# Designing a minibinder against arylamine N-acetyltransferase

The target, a bacterial arylamine N-acetyltransferase: MDNLYRRYLKLLDVKFGRQDMATLRRIFRAQVNRIPFENLSKVYYKSQQGRMTIPDFAQFLDGIERFHFGGTCYSNNYYLYLLLDYLGYDIRLCGADMSEPDGHMVSIATFEGREYLLDVGYAAPFLEPLPRDLDQPYEIVSGTNRYVLQPQDANGNSHLQLIQNEIEIHGYSQTNDQIH

The starting binder, 69 residues long: MIEVVIQRGGARVKARMRDGEPEVPEAEAPDPESFRRGLRRILRLLERAARRDPRLEVQARLIRLILAR

Here is the predicted structure of the unmutated complex.
Amino acid sequence: MDNLYRRYLKLLDVKFGRQDMATLRRIFRAQVNRIPFENLSKVYYKSQQGRMTIPDFAQFLDGIERFHFGGTCYSNNYYLYLLLDYLGYDIRLCGADMSEPDGHMVSIATFEGREYLLDVGYAAPFLEPLPRDLDQPYEIVSGTNRYVLQPQDANGNSHLQLIQNEIEIHGYSQTNDQIH
Amino acid sequence: MIEVVIQRGGARVKARMRDGEPEVPEAEAPDPESFRRGLRRILRLLERAARRDPRLEVQARLIRLILAR
């Protein structure tokens, strides 16, 4: 096992034995609970280096271990994608449109004919992979926030809504095509 | 405008500075003590860094406002 990925699993406190759904759920839940979504680390890195705000893989792991950092979608979702892909999961990285095209990214995992949206980069309490292959909306309620993943549209795209007081105040439209 | 957002597990905070004035922070923390320990560690780091780069003082101030609640 590559040293970066071994280190990542150690920081998550997850032992990897088999590429199964139970292990994917343990990794995802560990990610959500141990590695924050935050927009501070990039400002810190810029202040120390005078450039770049997105850490490379080694910097990402260093930030978690030394400073309790995490990142935004461009690091949290991306490095989780790299880990799960390395471990042999059927996973693809997809773009998502917010207030602007490709303003977000998420991963789609396929396991035994089922599809799950993996998002640890939206600043939301998604404690489990979200089933995206349902014919009904999937909902998460946290405080005053209601997060709704709509069924796929005719093109296989998903829409995630953040609803407060019955009004959609934010969200994204995940595109089905893989990005690279 | 400058915004600080941190989400870990079920805990979430958001704080904004608009035109030099802080807005009231938003906070939701089902396990507040573990989450606050992480914030204090980040704050100490930012305070040290702000001595060399004053641009970080806004973010440090916003974390202090979150922690004061």

The binder's first strand runs along target residues V32 to L40, and its helices face target L40, V43, Y44, S47 and R66 to F69. All structures and outcomes here are computed, not measured. Each design makes substitutions in the reference, the best binder so far.

## 1. Position 53

Would D to E at position 53 be a step backward? Yes, predicted binding worsens. The longer loop side chain still touches target S47 and adds a hydrogen bond to it, but binder L56 loses target S47 and binder I63 loses target L40. The new bond may not repay that packing.

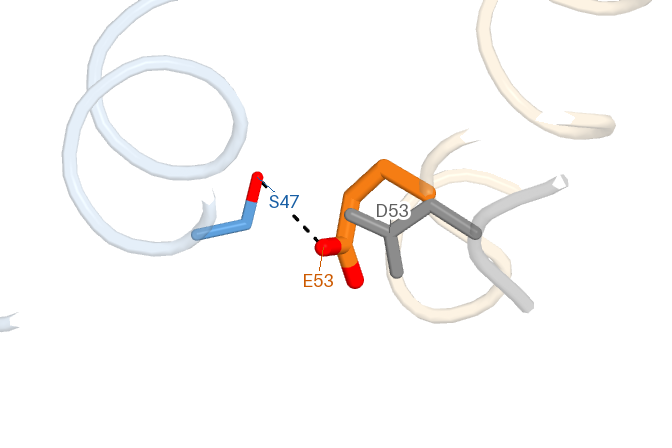
D to E at position 53 by target S47, with the old binder laid onto the new pose (old side chain gray, new orange, target blue). In every panel, a dashed line is a polar contact in that particular model; the text follows the consensus of the predictions, so the two can differ.

## 2. Position 56

Does L to F at position 56 leave affinity intact? No, predicted affinity drops sharply. Leucine in the second helix rests against target V43 and S47, while the variant has no reliable placement. A rigid ring may be too bulky here.

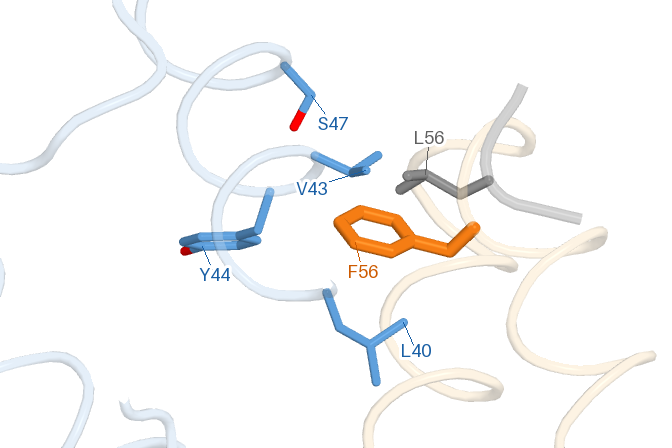
L to F at position 56, with target L40, V43, Y44 and S47.

## 3. Positions 41 and 45

Is R to K at position 41, with L to F at position 45, bad news for binding? Yes, the prediction is worse. In the first helix, lysine still touches target H68 but lacks arginine's hydrogen bonds to it and to the target R66 backbone. Phenylalanine keeps leucine's partners, target Y44, F67 and F69, while binder L56 loses target S47. The missing bonds may matter, though neither substitution is tested alone.

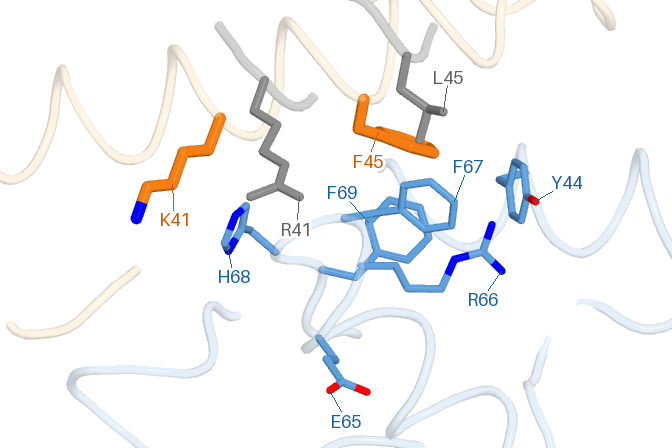
R to K at position 41 and L to F at position 45, with target Y44 and E65 to F69.

## 4. Position 49

What happens to binding with A to L at position 49? It is predicted to go up, and this design becomes the reference. Both residues touch target Y44, and leucine may cover more of its ring. Binder E28 also gains a hydrogen bond to target Y147, while binder D53 and L56 lose target S47, so the cause is uncertain.

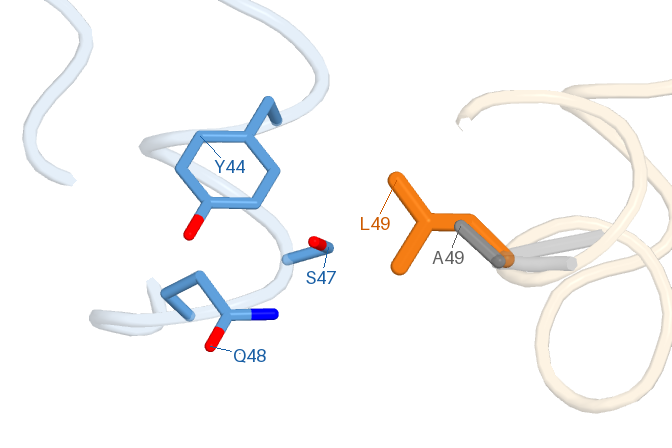
A to L at position 49, with target Y44, S47 and Q48.

## 5. Positions 5 and 9

Would V to S at position 5, with G to N at position 9, hurt binding? Yes, it is predicted to hurt badly. Binder V5 lies against target F37 and pairs its backbone with target N39, and binder G9 pairs with target V32. In the variant's altered pose, serine only grazes target N39 and asparagine finds no steady partner. Serine favors strands less than valine, and glycine permits unusual turns, so either could disrupt the pairing.

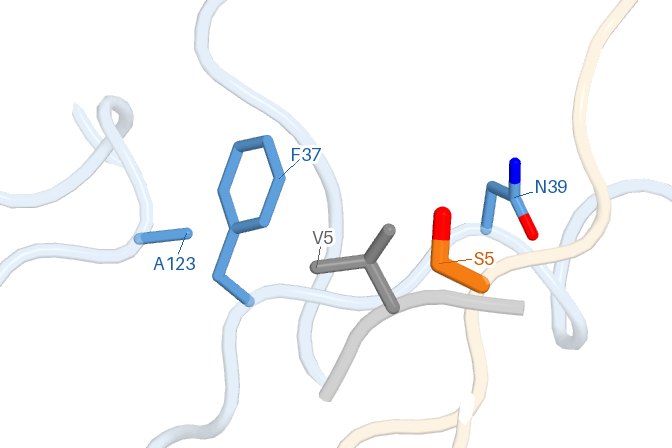
V to S at position 5, with target F37, N39 and A123.

## 6. Positions 6 and 38

With I to T at position 6 and G to I at position 38, is binding tighter or looser? Much looser, by prediction, with no dependable pose. Binder I6 sits against target E38 and L40, and binder G38 just brushes target H68. Threonine's polarity or the added bulk at 38 could be responsible.

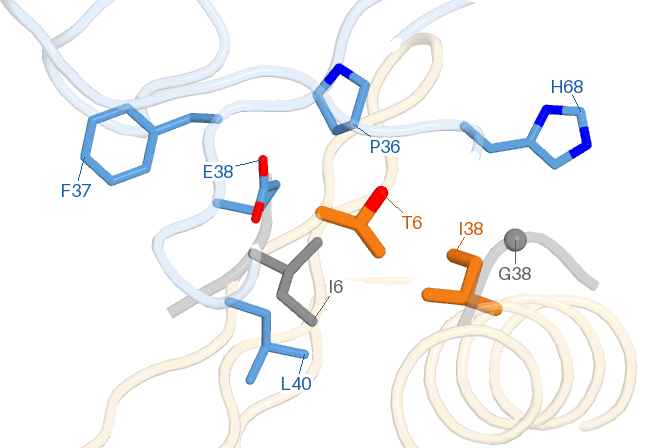
I to T at position 6 and G to I at position 38, with target P36 to E38, L40 and H68.

## 7. Positions 6 and 28

Would I to R at position 6, with E to Q at position 28, be a step backward? Yes, a large one in the model, which cannot place the variant confidently. Arginine puts a charge where isoleucine meets target E38 and L40. Glutamine removes the carboxylate that hydrogen-bonds to target S142, N145 and Y147. Either might explain it.

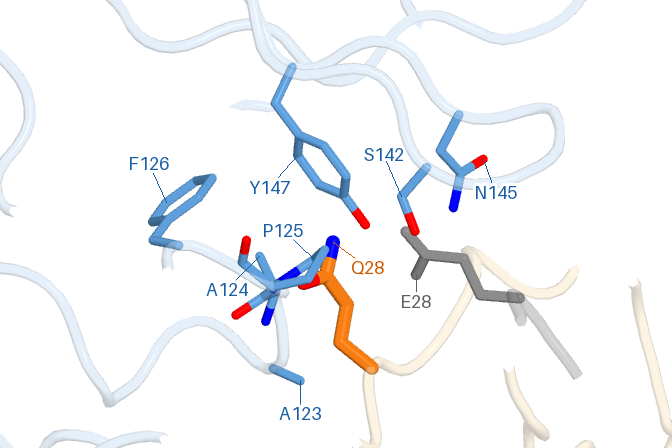
E to Q at position 28, laid onto the reference pose, with target A123 to F126, S142, N145 and Y147.

## 8. Positions 6 and 49

Does I to Q at position 6, with L to Q at position 49, leave affinity intact? No, predicted affinity falls steeply and no clear pose emerges. Polar amides replace hydrophobic side chains facing target E38, L40 and Y44. Three polar replacements at position 6 have now fared poorly, suggesting a nonpolar preference, although each came with another substitution.

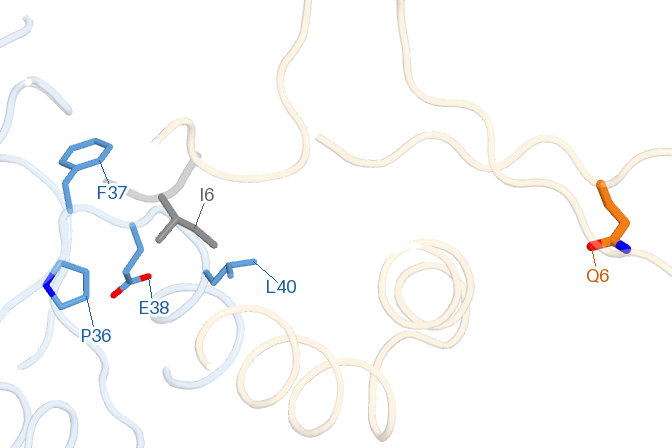
I to Q at position 6, laid onto the reference pose, with target P36 to E38 and L40.

## 9. Positions 8, 12 and 41

Are R to L at position 8, R to S at position 12 and R to P at position 41 bad news together? Yes, predicted binding is far worse. Leucine gives up a hydrogen bond to the target N33 backbone, but keeps target N33, R34 and P36 and adds I35. Serine loses the bond to the target A123 backbone. Proline touches target H68 without arginine's hydrogen bonds and may distort the helix. Binder Q7 and E28 also lose bonds, so blame is hard to assign.

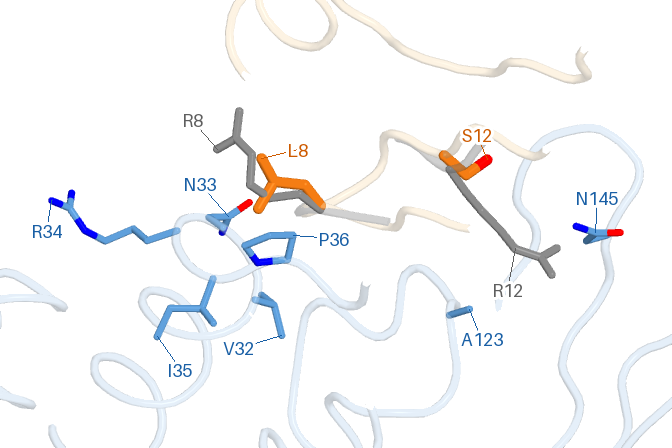
R to L at position 8 and R to S at position 12, with target V32 to P36, A123 and N145.

## 10. Positions 6 and 10

What happens with I to V at position 6 and G to R at position 10? Predicted binding goes up, giving a new reference. Valine loses target L40 but keeps E38, and remains nonpolar and suited to a strand. Arginine lies against target L127, which glycine scarcely reaches. That added packing may help, but the credit belongs to the pair.

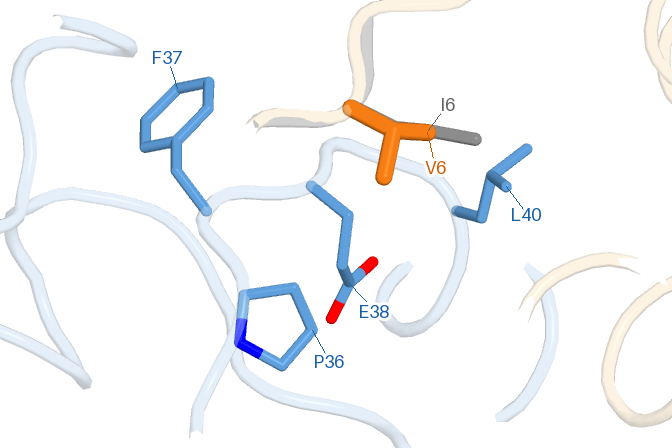
I to V at position 6, with target P36 to E38 and L40.

## 11. Position 4

Would V to T at position 4 hurt how the binder sticks? Yes, it is predicted to hurt. Both similarly shaped residues touch target L40. Threonine swaps a methyl for a hydroxyl, probably a poorer neighbor for leucine.

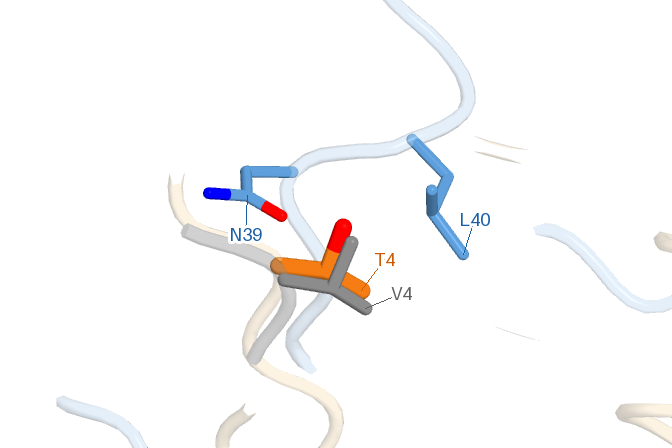
V to T at position 4, with target N39 and L40.

## 12. Positions 38 and 41

With G to K at position 38 and R to S at position 41, is binding tighter or looser? It is computed to be far looser. Lysine gains packing and a hydrogen bond with target H68. Serine hardly reaches that histidine and loses arginine's hold on target F67 and the R66 backbone, while binder Q7 loses its bond to target A124. Lysine may be keeping serine from settling against the loop.

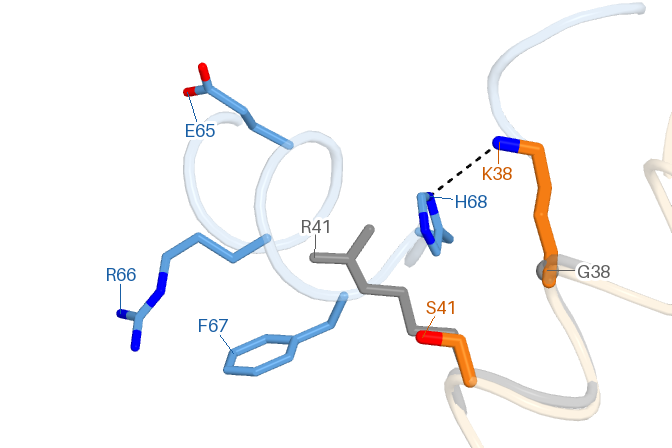
G to K at position 38 and R to S at position 41, with target E65 to H68.

## 13. Position 42

Would I to V at position 42 be a step backward? Yes, modelled binding worsens greatly. Isoleucine spans target L40 and F69, whereas valine, one carbon smaller, reaches only L40. Binder R41 also loses target F67, and binder Q7 its bond to target A124. A gap beside the aromatic ring plausibly loosens the interface.

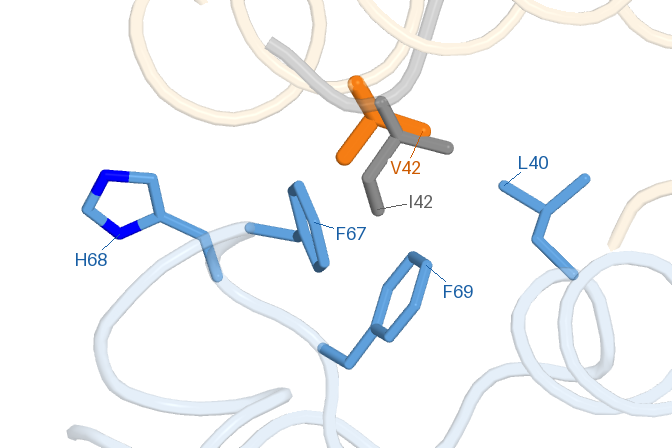
I to V at position 42, with target L40 and F67 to F69.

## 14. Position 3

Does E to K at position 3 leave affinity intact? No, predicted affinity drops heavily, leaving no trustworthy pose. Binder E3 bonds to target N39 through its backbone, which lysine shares, so the contacts do not explain this. The charge reversal may be involved.

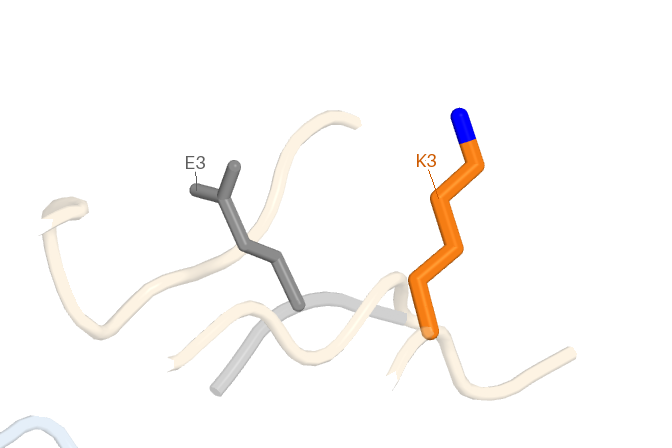
E to K at position 3, laid onto the reference pose, with no target residue near enough to draw.

## 15. Positions 7, 12 and 46

Are Q to F at position 7, R to Y at position 12 and L to F at position 46 bad news? Yes, the prediction is far worse and the pose uncertain. Binder Q7 pairs with target F37 and nestles against A123 and A124. Binder R12 bonds to the target A123 backbone, and binder L46 skims target L40 and V43. The rings may crowd these sites or forfeit hydrogen bonds.

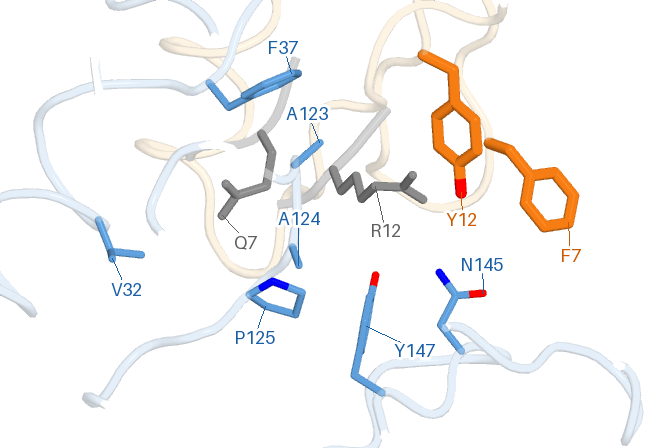
Q to F at position 7 and R to Y at position 12, laid onto the reference pose, with target V32, F37, A123 to P125, N145 and Y147.

## 16. Positions 8, 41 and 49

What happens with R to L at position 8, R to S at position 41 and L to A at position 49? Predicted binding goes up, and this becomes the reference. Leucine again trades the target N33 hydrogen bond for packing across N33 to P36. Serine, now with glycine at 38, touches target H68 and bonds to the F67 backbone in place of R66. Alanine keeps target Y44, which binder L46 now joins, and binder D53 and L56 regain target S47. Binder R55 also no longer sits near the like-charged target K46.

No single substitution can claim the gain, but L8 and S41 both appeared in poorer designs, so context evidently matters.

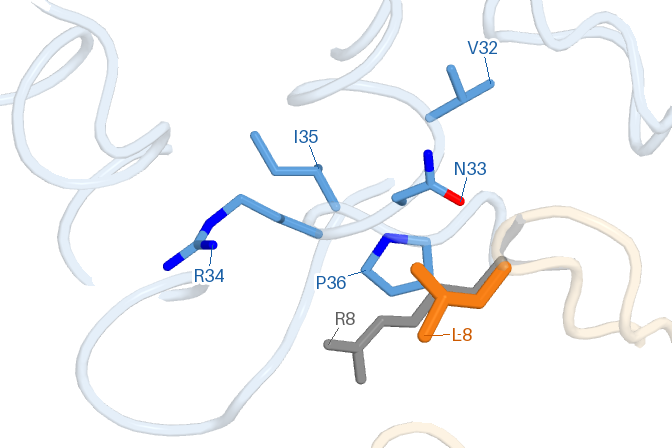
R to L at position 8, with target V32 to P36.

## 17. Position 41

Would S to Y at position 41 hurt binding? Yes, it is predicted to hurt severely. Tyrosine touches target H68 but loses the bond to the F67 backbone. Binder L46 gains target L40, yet binder I42 loses target L40 and F69, and binder L45 loses target Y44. The ring may pry the helix away.

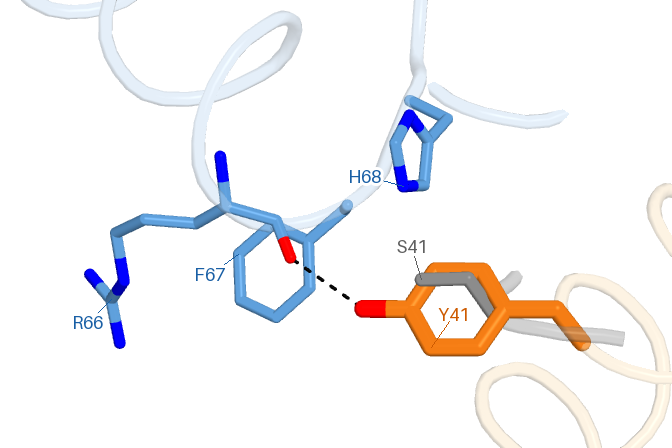
S to Y at position 41, with target R66 to H68.

## What this target wants

Design 16 is best overall, with a confidently modelled interface and far better predicted binding than the start. It carries binder V6, L8, R10 and S41, with position 49 back to alanine.

Its sequence: MIEVVVQLGRARVKARMRDGEPEVPEAEAPDPESFRRGLRSILRLLERAARRDPRLEVQARLIRLILAR

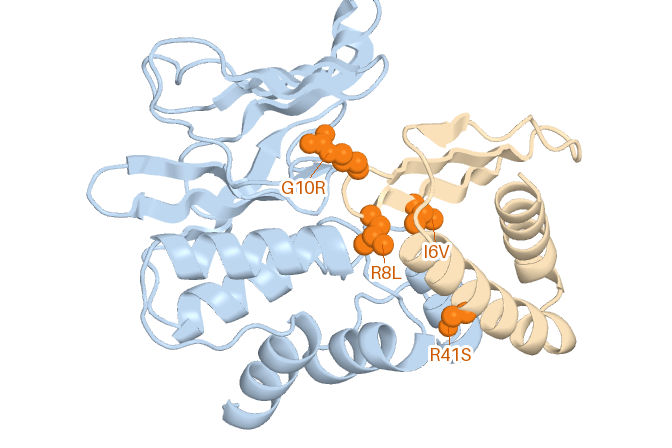
The final complex, with the target pale blue, the binder pale orange and side chains that differ from the start as orange spheres.

The predictions favor a binder strand and turn whose backbone bonds to target N39, F37 and V32 through positions 3, 5, 7 and 9. Keep E3 and a nonpolar V4. Evidence from combined substitutions also supports V5, valine or isoleucine at 6, Q7, G9, R12 and E28, with L8 along target N33 to P36 and R10 against target L127.

On the helices, they favor aliphatic side chains against target L40, V43, Y44 and F69: isoleucine at 42, leucine at 45 and 56, and alanine or leucine at 49, depending on context. Position 41 does best when it hydrogen-bonds to the target backbone at R66 or F67, as arginine or serine can with glycine at 38.

They disfavor polar residues at 4 and 6, lysine at 3, shrinking I42, lengthening D53, and aromatic rings at 41 or 56.